A nanobody against a fungal lipocalin-like protein, mutation by mutation

We begin with a tryptophan. It sits in a helix of our target, a lipocalin/cytosolic fatty-acid binding domain-containing protein from sordariomyceta, and a nanobody lays its CDR3 loop against it. Every structure and binding effect we discuss is a prediction, and nothing has been measured.

Here is the target: MKCSTFIALFSFSFAVIADFDMYHGKWMVLGEFEVDRDIWQIFQTDPNCDQAWNTPVTDDSYDVSGNKLGVRCVGSGCDGSNDPWDIDLVEMHYSNNPLYHWTIYKNRDSYAMIGLDGRVYGNCDPFPSVSYYCPQFASWIRGDRKFRCYTQFTAAQINEGRNNH

Here is the starting nanobody: QVQLQESGGGLVQAGGSLRLSCAASGRTVDDYTMGWFRQAPGKEREFVTAIIRLGDITNYADSVKGRFTISRDNAKNTAYLQMNSLKPEDTAVYYCAGHLGLSGTSSDYYNYWGQGTQVTVSS

Folding the sequences together gives this model.
């Protein structure tokens, strides 16, 4: 006998659980002054090129403490299409007000999203195998999906917080 | 919060030049892709030019290439639009705008807008 009654309970009364996908990307400019930048983006779904070029970009940084926005990623899995299971931590500091600042650790509580207050705001899973490549004029960007994060916050909410702060 | 204020618009004869300024407050102009858009009466707002964050790469609409130049001065927290060889069809309200993406072409992605400044080019 199957436990079908639990499916009905999930349909009725829990708050909507949101998610977002975290991508590591590279922005490159070809020409007289070549530029190669590591970038981070979050999306609600796999992006098309219009979204890839126009979604807020967060800088890759080794220091995102205090009011410094950015993403700090540690481990050999951070770069490009490298294996996200080889990432030791990701500290994501998307905005100060509202405060969107969480860290995930490879071997801590199933990649729990831990806030500055020590509370858990969600969890992430390594989620590779999707990428985008988007040329435009003498430049291009590419991104590689690293994680899907399950939390109350959507990509749109976090990106809107960035624009306001 | 970012606030943007345009200045430098006015009336000029065809073939003349103007320099528009977009002063920012709150955050620095190099934190954003800064764009200029324009809207003539009865027309949709159109992309003119942008200077892209993270590398200072510039994009220009075909109609203004070679005549207009975008720049910014981080010390003054100001973006500029130098407009040369102006034509009557350049007559419009010019808006500066900012966003955190890497492309300049769609106004829908810009989150911060100035009030606009009128440019009128007489024949």
């Amino acid at each position: 006998m199957k436990c079908s009654t639990f499916i009905a309970l999930f349909s009725f009364s829990f708050a909507v659980i949101a998610d977002f996908d975290m991508y590591h990307g590279k922005w490159m400019v070809l020409g007289e002054f070549e530029v190669d930048r590591d970038i981070w983006q979050i999306f609600q779904t796999d992006p098309n090129c219009d979204q890839a070029w126009n979604t807020p970009v967060t800088d890759d940084s080794y220091d995102v403490s205090g009011n410094k926005l950015g993403v700090r990623c540690v481990g050999s899995g951070c770069d490009g299409s490298n294996d996200p299971w080889d990432i030791d931590l990701v500290e994501m500091h998307y905005s100060n007000n509202p405060l969107y600042h969480w860290t995930i650790y490879k071997n801590r509580d199933s990649y729990a999203m831990i806030g500055l207050d020590g509370r858990v705001y969600g969890n992430c899973d390594p989620f590779p195998s999707v990428s985008y490549y988007c040329p435009q004029f003498a430049s291009w960007i590419r991104g590689d999906r690293k994680f899907r994060c399950y939390t109350q916050f959507t990509a749109a909410q976090i990106n809107e917080g960035r624009n306001n702060h | 919060q970012v606030q943007l204020q345009e200045s430098g618009g006015g009336l000029v004869q065809a073939g003349g030049s103007l320099r528009l300024s977009c002063a920012a407050s709150g955050r620095t102009v190099d934190d954003y892709t800064m764009g200029w858009f324009r809207q003539a009466p009865g027309k949709e707002r159109e992309f003119v030019t942008a200077i892209i964050r993270l590398g200072d790469i510039t994009n220009y609409a075909d109609s203004v290439k070679g005549r207009f130049t975008i720049s910014r001065d981080n010390a003054k927290n100001t973006a500029y639009l130098q407009m040369n060889s102006l034509k009557p069809e350049d007559t419009a309200v010019y808006y500066c705008a900012g966003h955190l993406g890497l492309s300049g072409t769609s106004s829908d992605y810009y989150n911060y807008w100035g009030q606009g400044t009128q440019v009128t080019v007489s024949s």

We number each chain sequentially, without an antibody numbering scheme. The tryptophan is the target's Trp53, and another, Trp27, lies on a strand facing the binder's CDR2. Near the target's C-terminus, a polar stretch from Arg162 to His165 meets CDR1 and CDR3. A script picks the mutations, and we compare each variant with the parent, meaning the best design so far.

Combining L54P in CDR2 with L102H in CDR3 leaves the nanobody a far weaker predicted binder. In the parent both leucines rest against the target's Trp27, and Leu102 also touches Trp53 and Val57, with a backbone hydrogen bond to Trp53. The variant has no reliable placement on the target. Proline restricts the backbone and histidine brings polarity to a greasy patch, so either could be responsible.

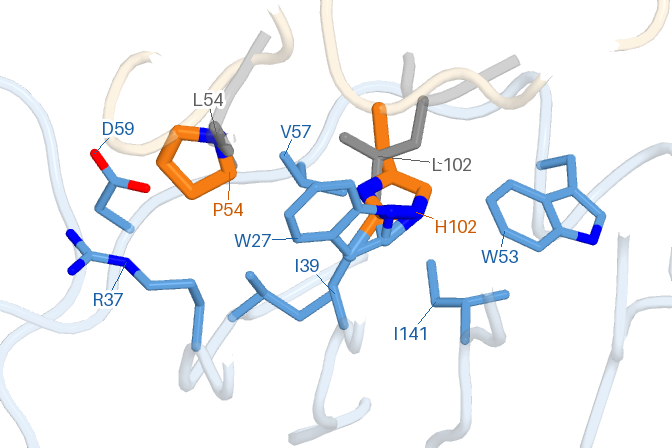
L54P and L102H near the target's Trp27, Trp53 and Val57, with old side chains in gray, new ones in orange and target residues in blue. In every panel, a dashed line is a polar contact in that particular model; only those that persist from model to model count as bonds in the text.

For S103M, in CDR3, the computed effect on binding is strongly unfavorable. Serine lies against the target's Trp53 and shares a backbone hydrogen bond with it. Methionine keeps both interactions and reaches further, to the target's Asn54 and Gln136. A long nonpolar chain may be a poor fit among these amides, but the contacts alone do not explain the loss.

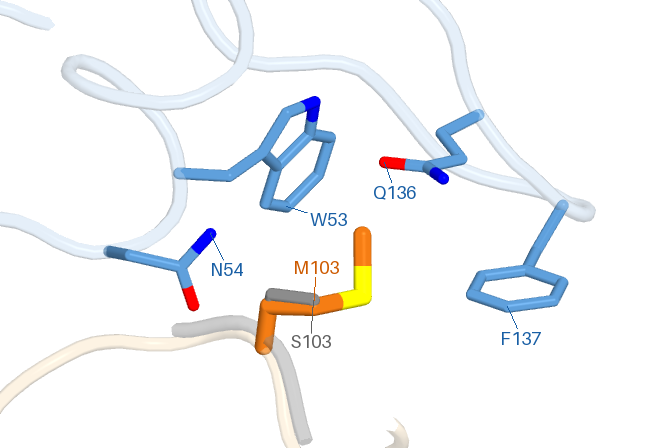
S103M beside the target's Trp53, Asn54, Gln136 and Phe137.

What we model next is G26S, in CDR1, and it appears to enhance binding. Neither glycine nor serine makes steady contact with the target, so the interface offers no explanation. Serine allows fewer backbone conformations and might steady the loop. This variant becomes the parent.

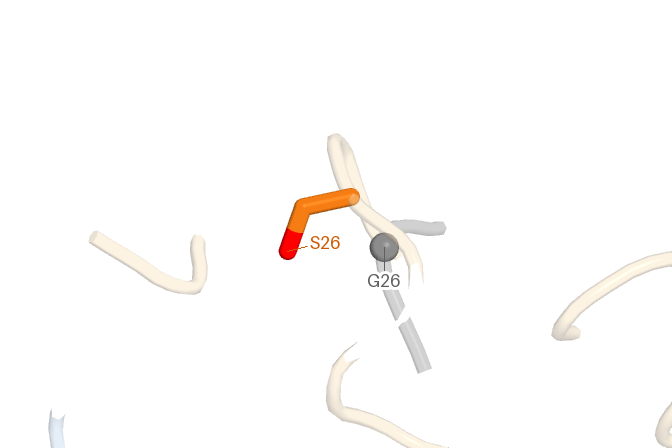
G26S, with no target residue close enough to be drawn.

With Y109R, in CDR3, the predicted grip on the target loosens sharply. Tyrosine hydrogen-bonds to the target's Asp50 and lies against both Asp50 and Asn54. Arginine forms a salt bridge with Asp50 and still touches Asn54, while the binder's Tyr112 loses a hydrogen bond to the target's Asn164. An exposed salt bridge competes with water, and here it seems a poor trade for a snug ring.

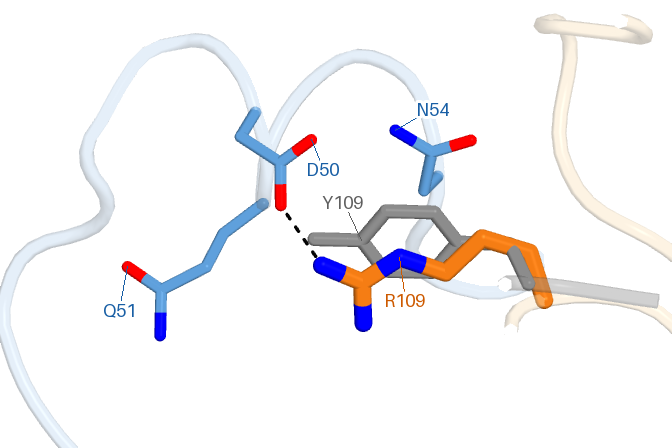
Y109R with the target's Asp50, Gln51 and Asn54.

For Y109F, the model reports impaired binding. Phenylalanine keeps the ring against the target's Asp50 and Asn54 but lacks the hydroxyl that bonds to Asp50. Elsewhere, the binder's Leu54 loses touch with the target's Asp59, and Tyr112 again gives up a bond to Asn164. Together, these two variants suggest that both ring and hydroxyl matter at position 109.

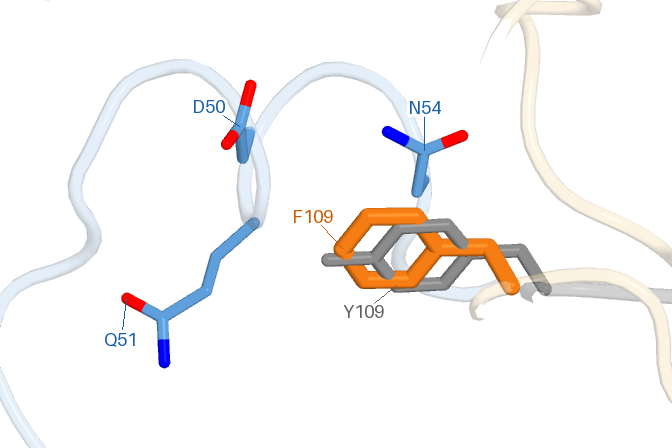
Y109F with the target's Asp50, Gln51 and Asn54.

The pair N111D and Y112V, at the end of CDR3, leaves us with a stronger predicted binder. Aspartate keeps the hydrogen bond that asparagine makes to the target's Asn163, although it sits near the like charge of the target's Glu160. Valine still touches Asn163 but gives up tyrosine's hydrogen bonds to Asn163 and Asn164. Meanwhile the binder's Val2 gains a backbone hydrogen bond with Asn163, and its Tyr32 bonds to that residue too. Perhaps the smaller side chain lets the target's tail settle closer, though we cannot credit either mutation alone. Both go forward into the new parent.

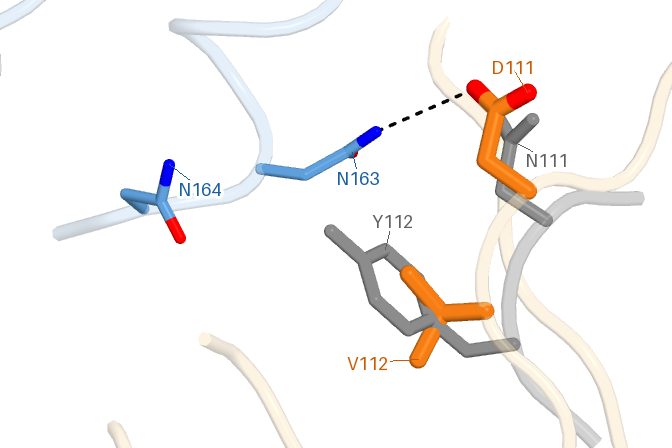
N111D and Y112V beside the target's Asn163 and Asn164.

We return to Y109R on this parent, and its predicted effect is unfavorable. Again a salt bridge to the target's Asp50 replaces tyrosine's hydrogen bond and close fit there, while contact with Asn54 remains. The binder's Ile57 picks up the target's Val35, which apparently does not compensate.

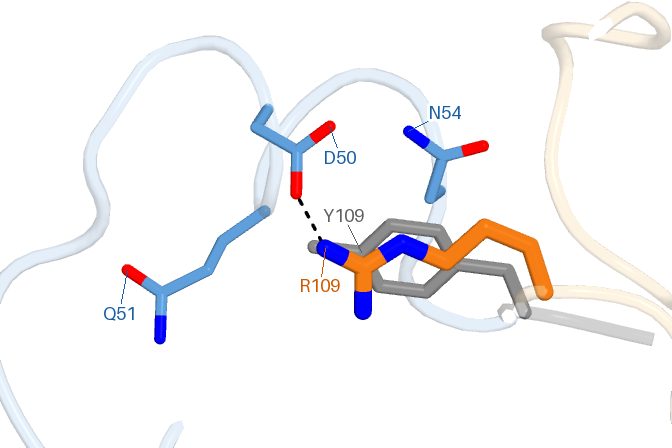
Y109R in the updated parent, with the target's Asp50, Gln51 and Asn54.

Now we model T28S, in CDR1, and it appears to impair binding. Neither side chain steadily touches the target, but the surroundings shift. The binder's Arg27 gains a hydrogen bond to the backbone of the target's Arg162 and contact with His165, and Asp111 leans on the target's Asn163. The binder's Val2 and Tyr32, however, lose their bonds to Asn163. Threonine's methyl group may help hold the loop in a shape that supports them.

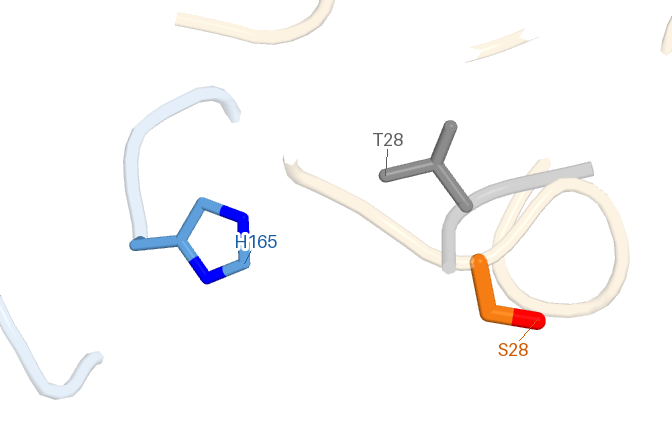
T28S near the target's His165.

The modeled grip of the L102R variant loosens drastically. This CDR3 leucine nestles among the target's Trp27, Trp53 and Val57, and with arginine there the model cannot settle on a binding arrangement. Burying a charge among nonpolar side chains is costly, which is the likely reason. The earlier variant with histidine here fits that reading, though it carries a second mutation.

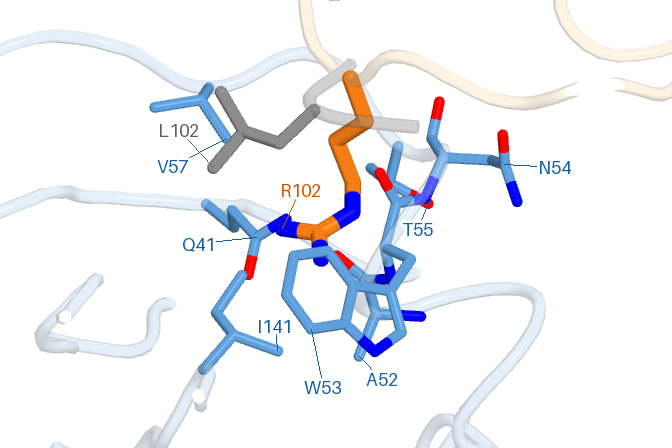
L102R laid onto the parent's pose, with target residues including Trp53, Val57 and Ile141.

For R53D, in CDR2, the prediction is severely impaired binding. Arginine hydrogen-bonds to the backbone of the target's Val57, despite lying near the positive charge of its Arg162. Aspartate instead forms a salt bridge with the target's Arg37. The Val57 bond disappears, as does a bond from the backbone of the binder's Leu54 to Arg37. Matching charges seems to be worth less here than arginine's reach to the backbone.

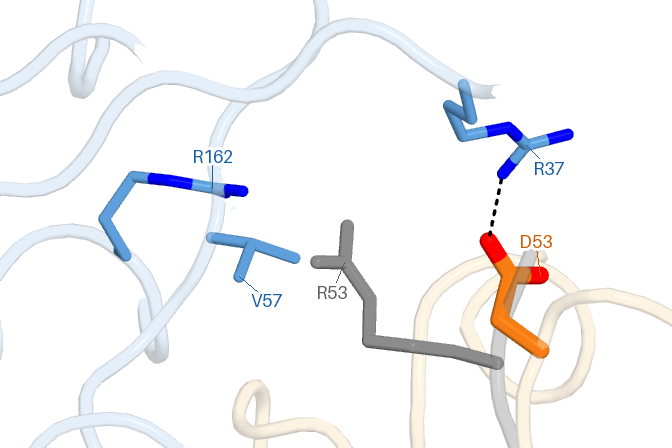
R53D with the target's Arg37, Val57 and Arg162.

One position along, L54W makes the nanobody a stronger binder in the model. Leucine touches the target's Trp27 and Arg37, with a backbone hydrogen bond to Arg37. Tryptophan loses that bond but keeps both neighbors and extends to the target's Val57 and Asp59. Its broad ring plausibly covers surface that leucine leaves open. We carry Trp54 forward in the parent.

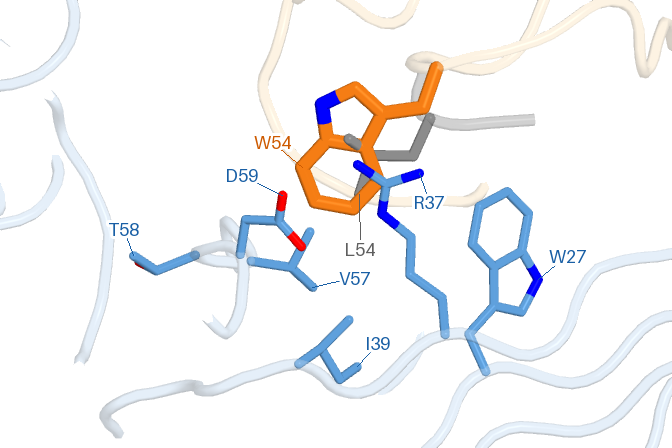
L54W among target residues including Trp27, Arg37, Val57 and Asp59.

For W54D together with H99L, in CDR3, the computed effect is strongly unfavorable. Aspartate trades tryptophan's broad contact for a salt bridge with the target's Arg37, and leucine only grazes the target's Asn54, where histidine sits closely. The binder's Arg53 swaps its bond to the target's Val57 for a salt bridge with Asp59, leaving Arg162 behind. The binder's Ser103 and Asp111 also gain contacts, with the target's Gln136 and Asn163 respectively. Lost surface coverage is a plausible cause, but we cannot divide it between the mutations.

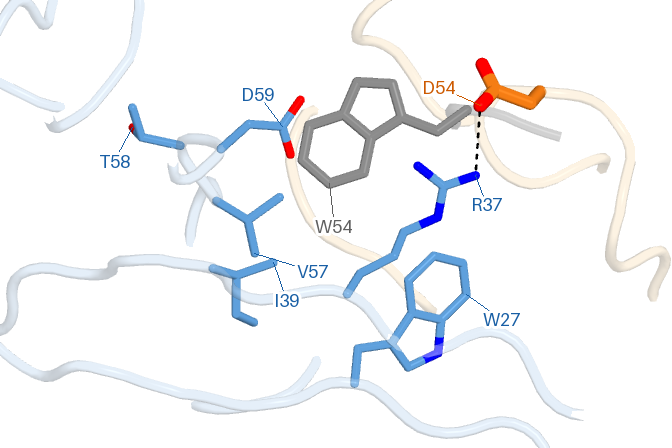
W54D among target residues including Trp27, Arg37, Val57 and Asp59.

Modeled together, S103A and Y109R appear to impair binding greatly. Alanine preserves serine's contact and backbone bond with the target's Trp53, while arginine again replaces tyrosine's fit against the target's Asp50 with a salt bridge. Y109R is suspect from its showing in earlier parents, but alanine's own effect remains unknown.

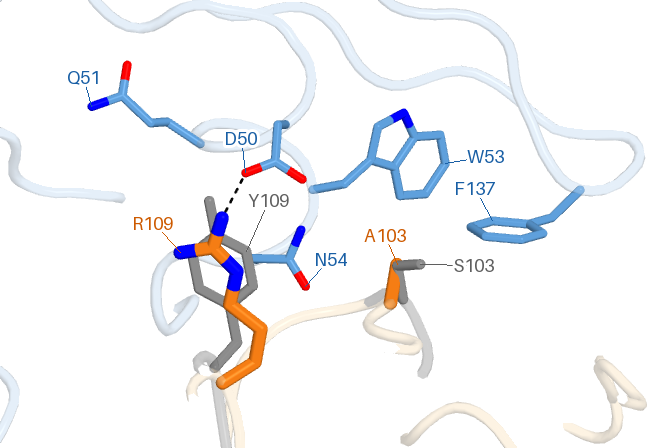
S103A and Y109R with target residues including Asp50, Trp53 and Asn54.

With L100Q and D111N, both in CDR3, the predicted grip neither tightens nor loosens appreciably. Glutamine keeps leucine's contact with the target's Pro56 and its backbone bond with Val57, but loses touch with Arg162. The restored asparagine keeps the bond to the target's Asn163 and adds one to Glu160. Both changes may be mild, or they may cancel. The parent stays.

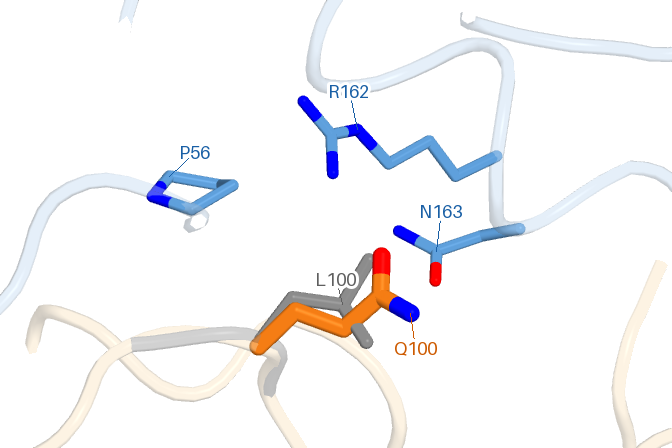
L100Q beside the target's Pro56, Arg162 and Asn163.

For G101F, in CDR3, the model gives greatly impaired binding. Glycine just brushes the target from Trp53 to Pro56, and with phenylalanine no dependable complex emerges. The loop probably runs too close to the target to admit a ring, or needs a backbone shape that glycine permits.

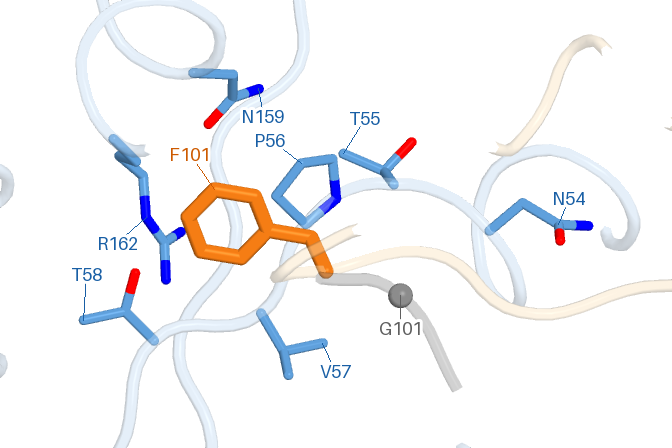
G101F laid onto the parent's pose, with target residues including Asn54, Thr55, Pro56 and Val57.

R53N leaves the nanobody a much weaker predicted binder. Asparagine removes the like-charge pairing with the target's Arg162, but it also loses the bond to Val57 and only skims Trp27 and Arg37. New hydrogen bonds from the binder's Ser103 and Gly104, to the target's Gln136 and Asn54 respectively, do not make up for it. As with aspartate, the side chain seems too short for the job.

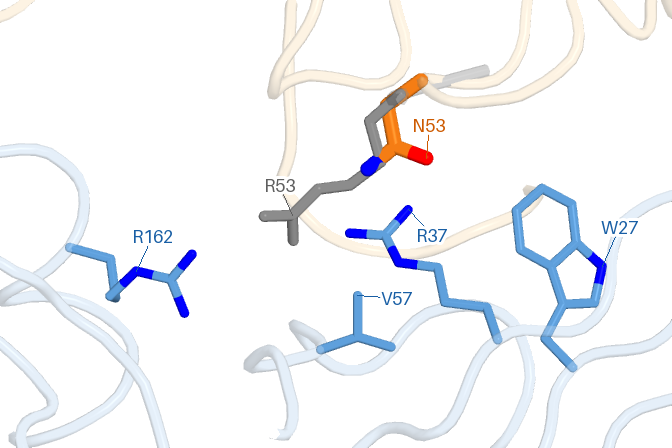
R53N with the target's Trp27, Arg37, Val57 and Arg162.

The best design overall therefore carries G26S, L54W, N111D and Y112V. It is predicted to bind far better than the starting nanobody, with a confidently modeled interface.

Here is its sequence: QVQLQESGGGLVQAGGSLRLSCAASSRTVDDYTMGWFRQAPGKEREFVTAIIRWGDITNYADSVKGRFTISRDNAKNTAYLQMNSLKPEDTAVYYCAGHLGLSGTSSDYYDVWGQGTQVTVSS

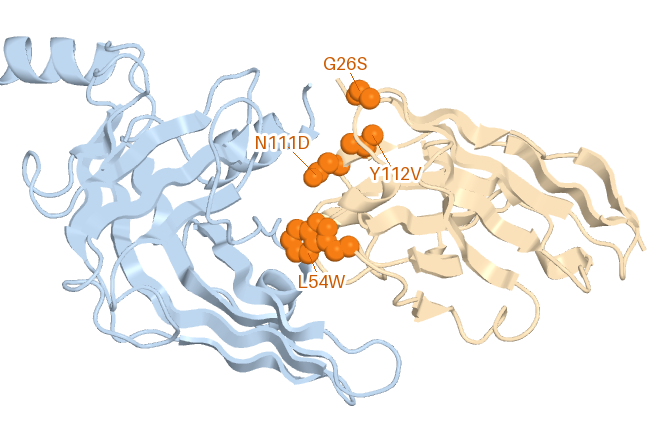
The final complex, with the target in pale blue, the binder in pale orange and the side chains that differ from the start as orange spheres.

So what does this target want? The predictions favor nonpolar cover for its Trp27, Trp53 and Val57, supplied by the binder's Leu102 and a broad Trp54, with Ile52 and Ile57 alongside. They favor a CDR3 that lies close, with glycine at 101, serine over methionine at 103, and backbone bonds from positions 100, 102 and 103. The binder's Arg53 supplies a long donor for the target's Val57 backbone, and Tyr109 supplies a ring and hydroxyl for its Asp50. Around the target's Asn163, the favored arrangement combines the binder's Asp111 and Val112 with bonds from Val2 and Tyr32, helped indirectly, it seems, by Ser26 and Thr28. The predictions argue against charge at 102, bulk at 101, short replacements at 53, and giving up a well-fitted side chain for the sake of a salt bridge.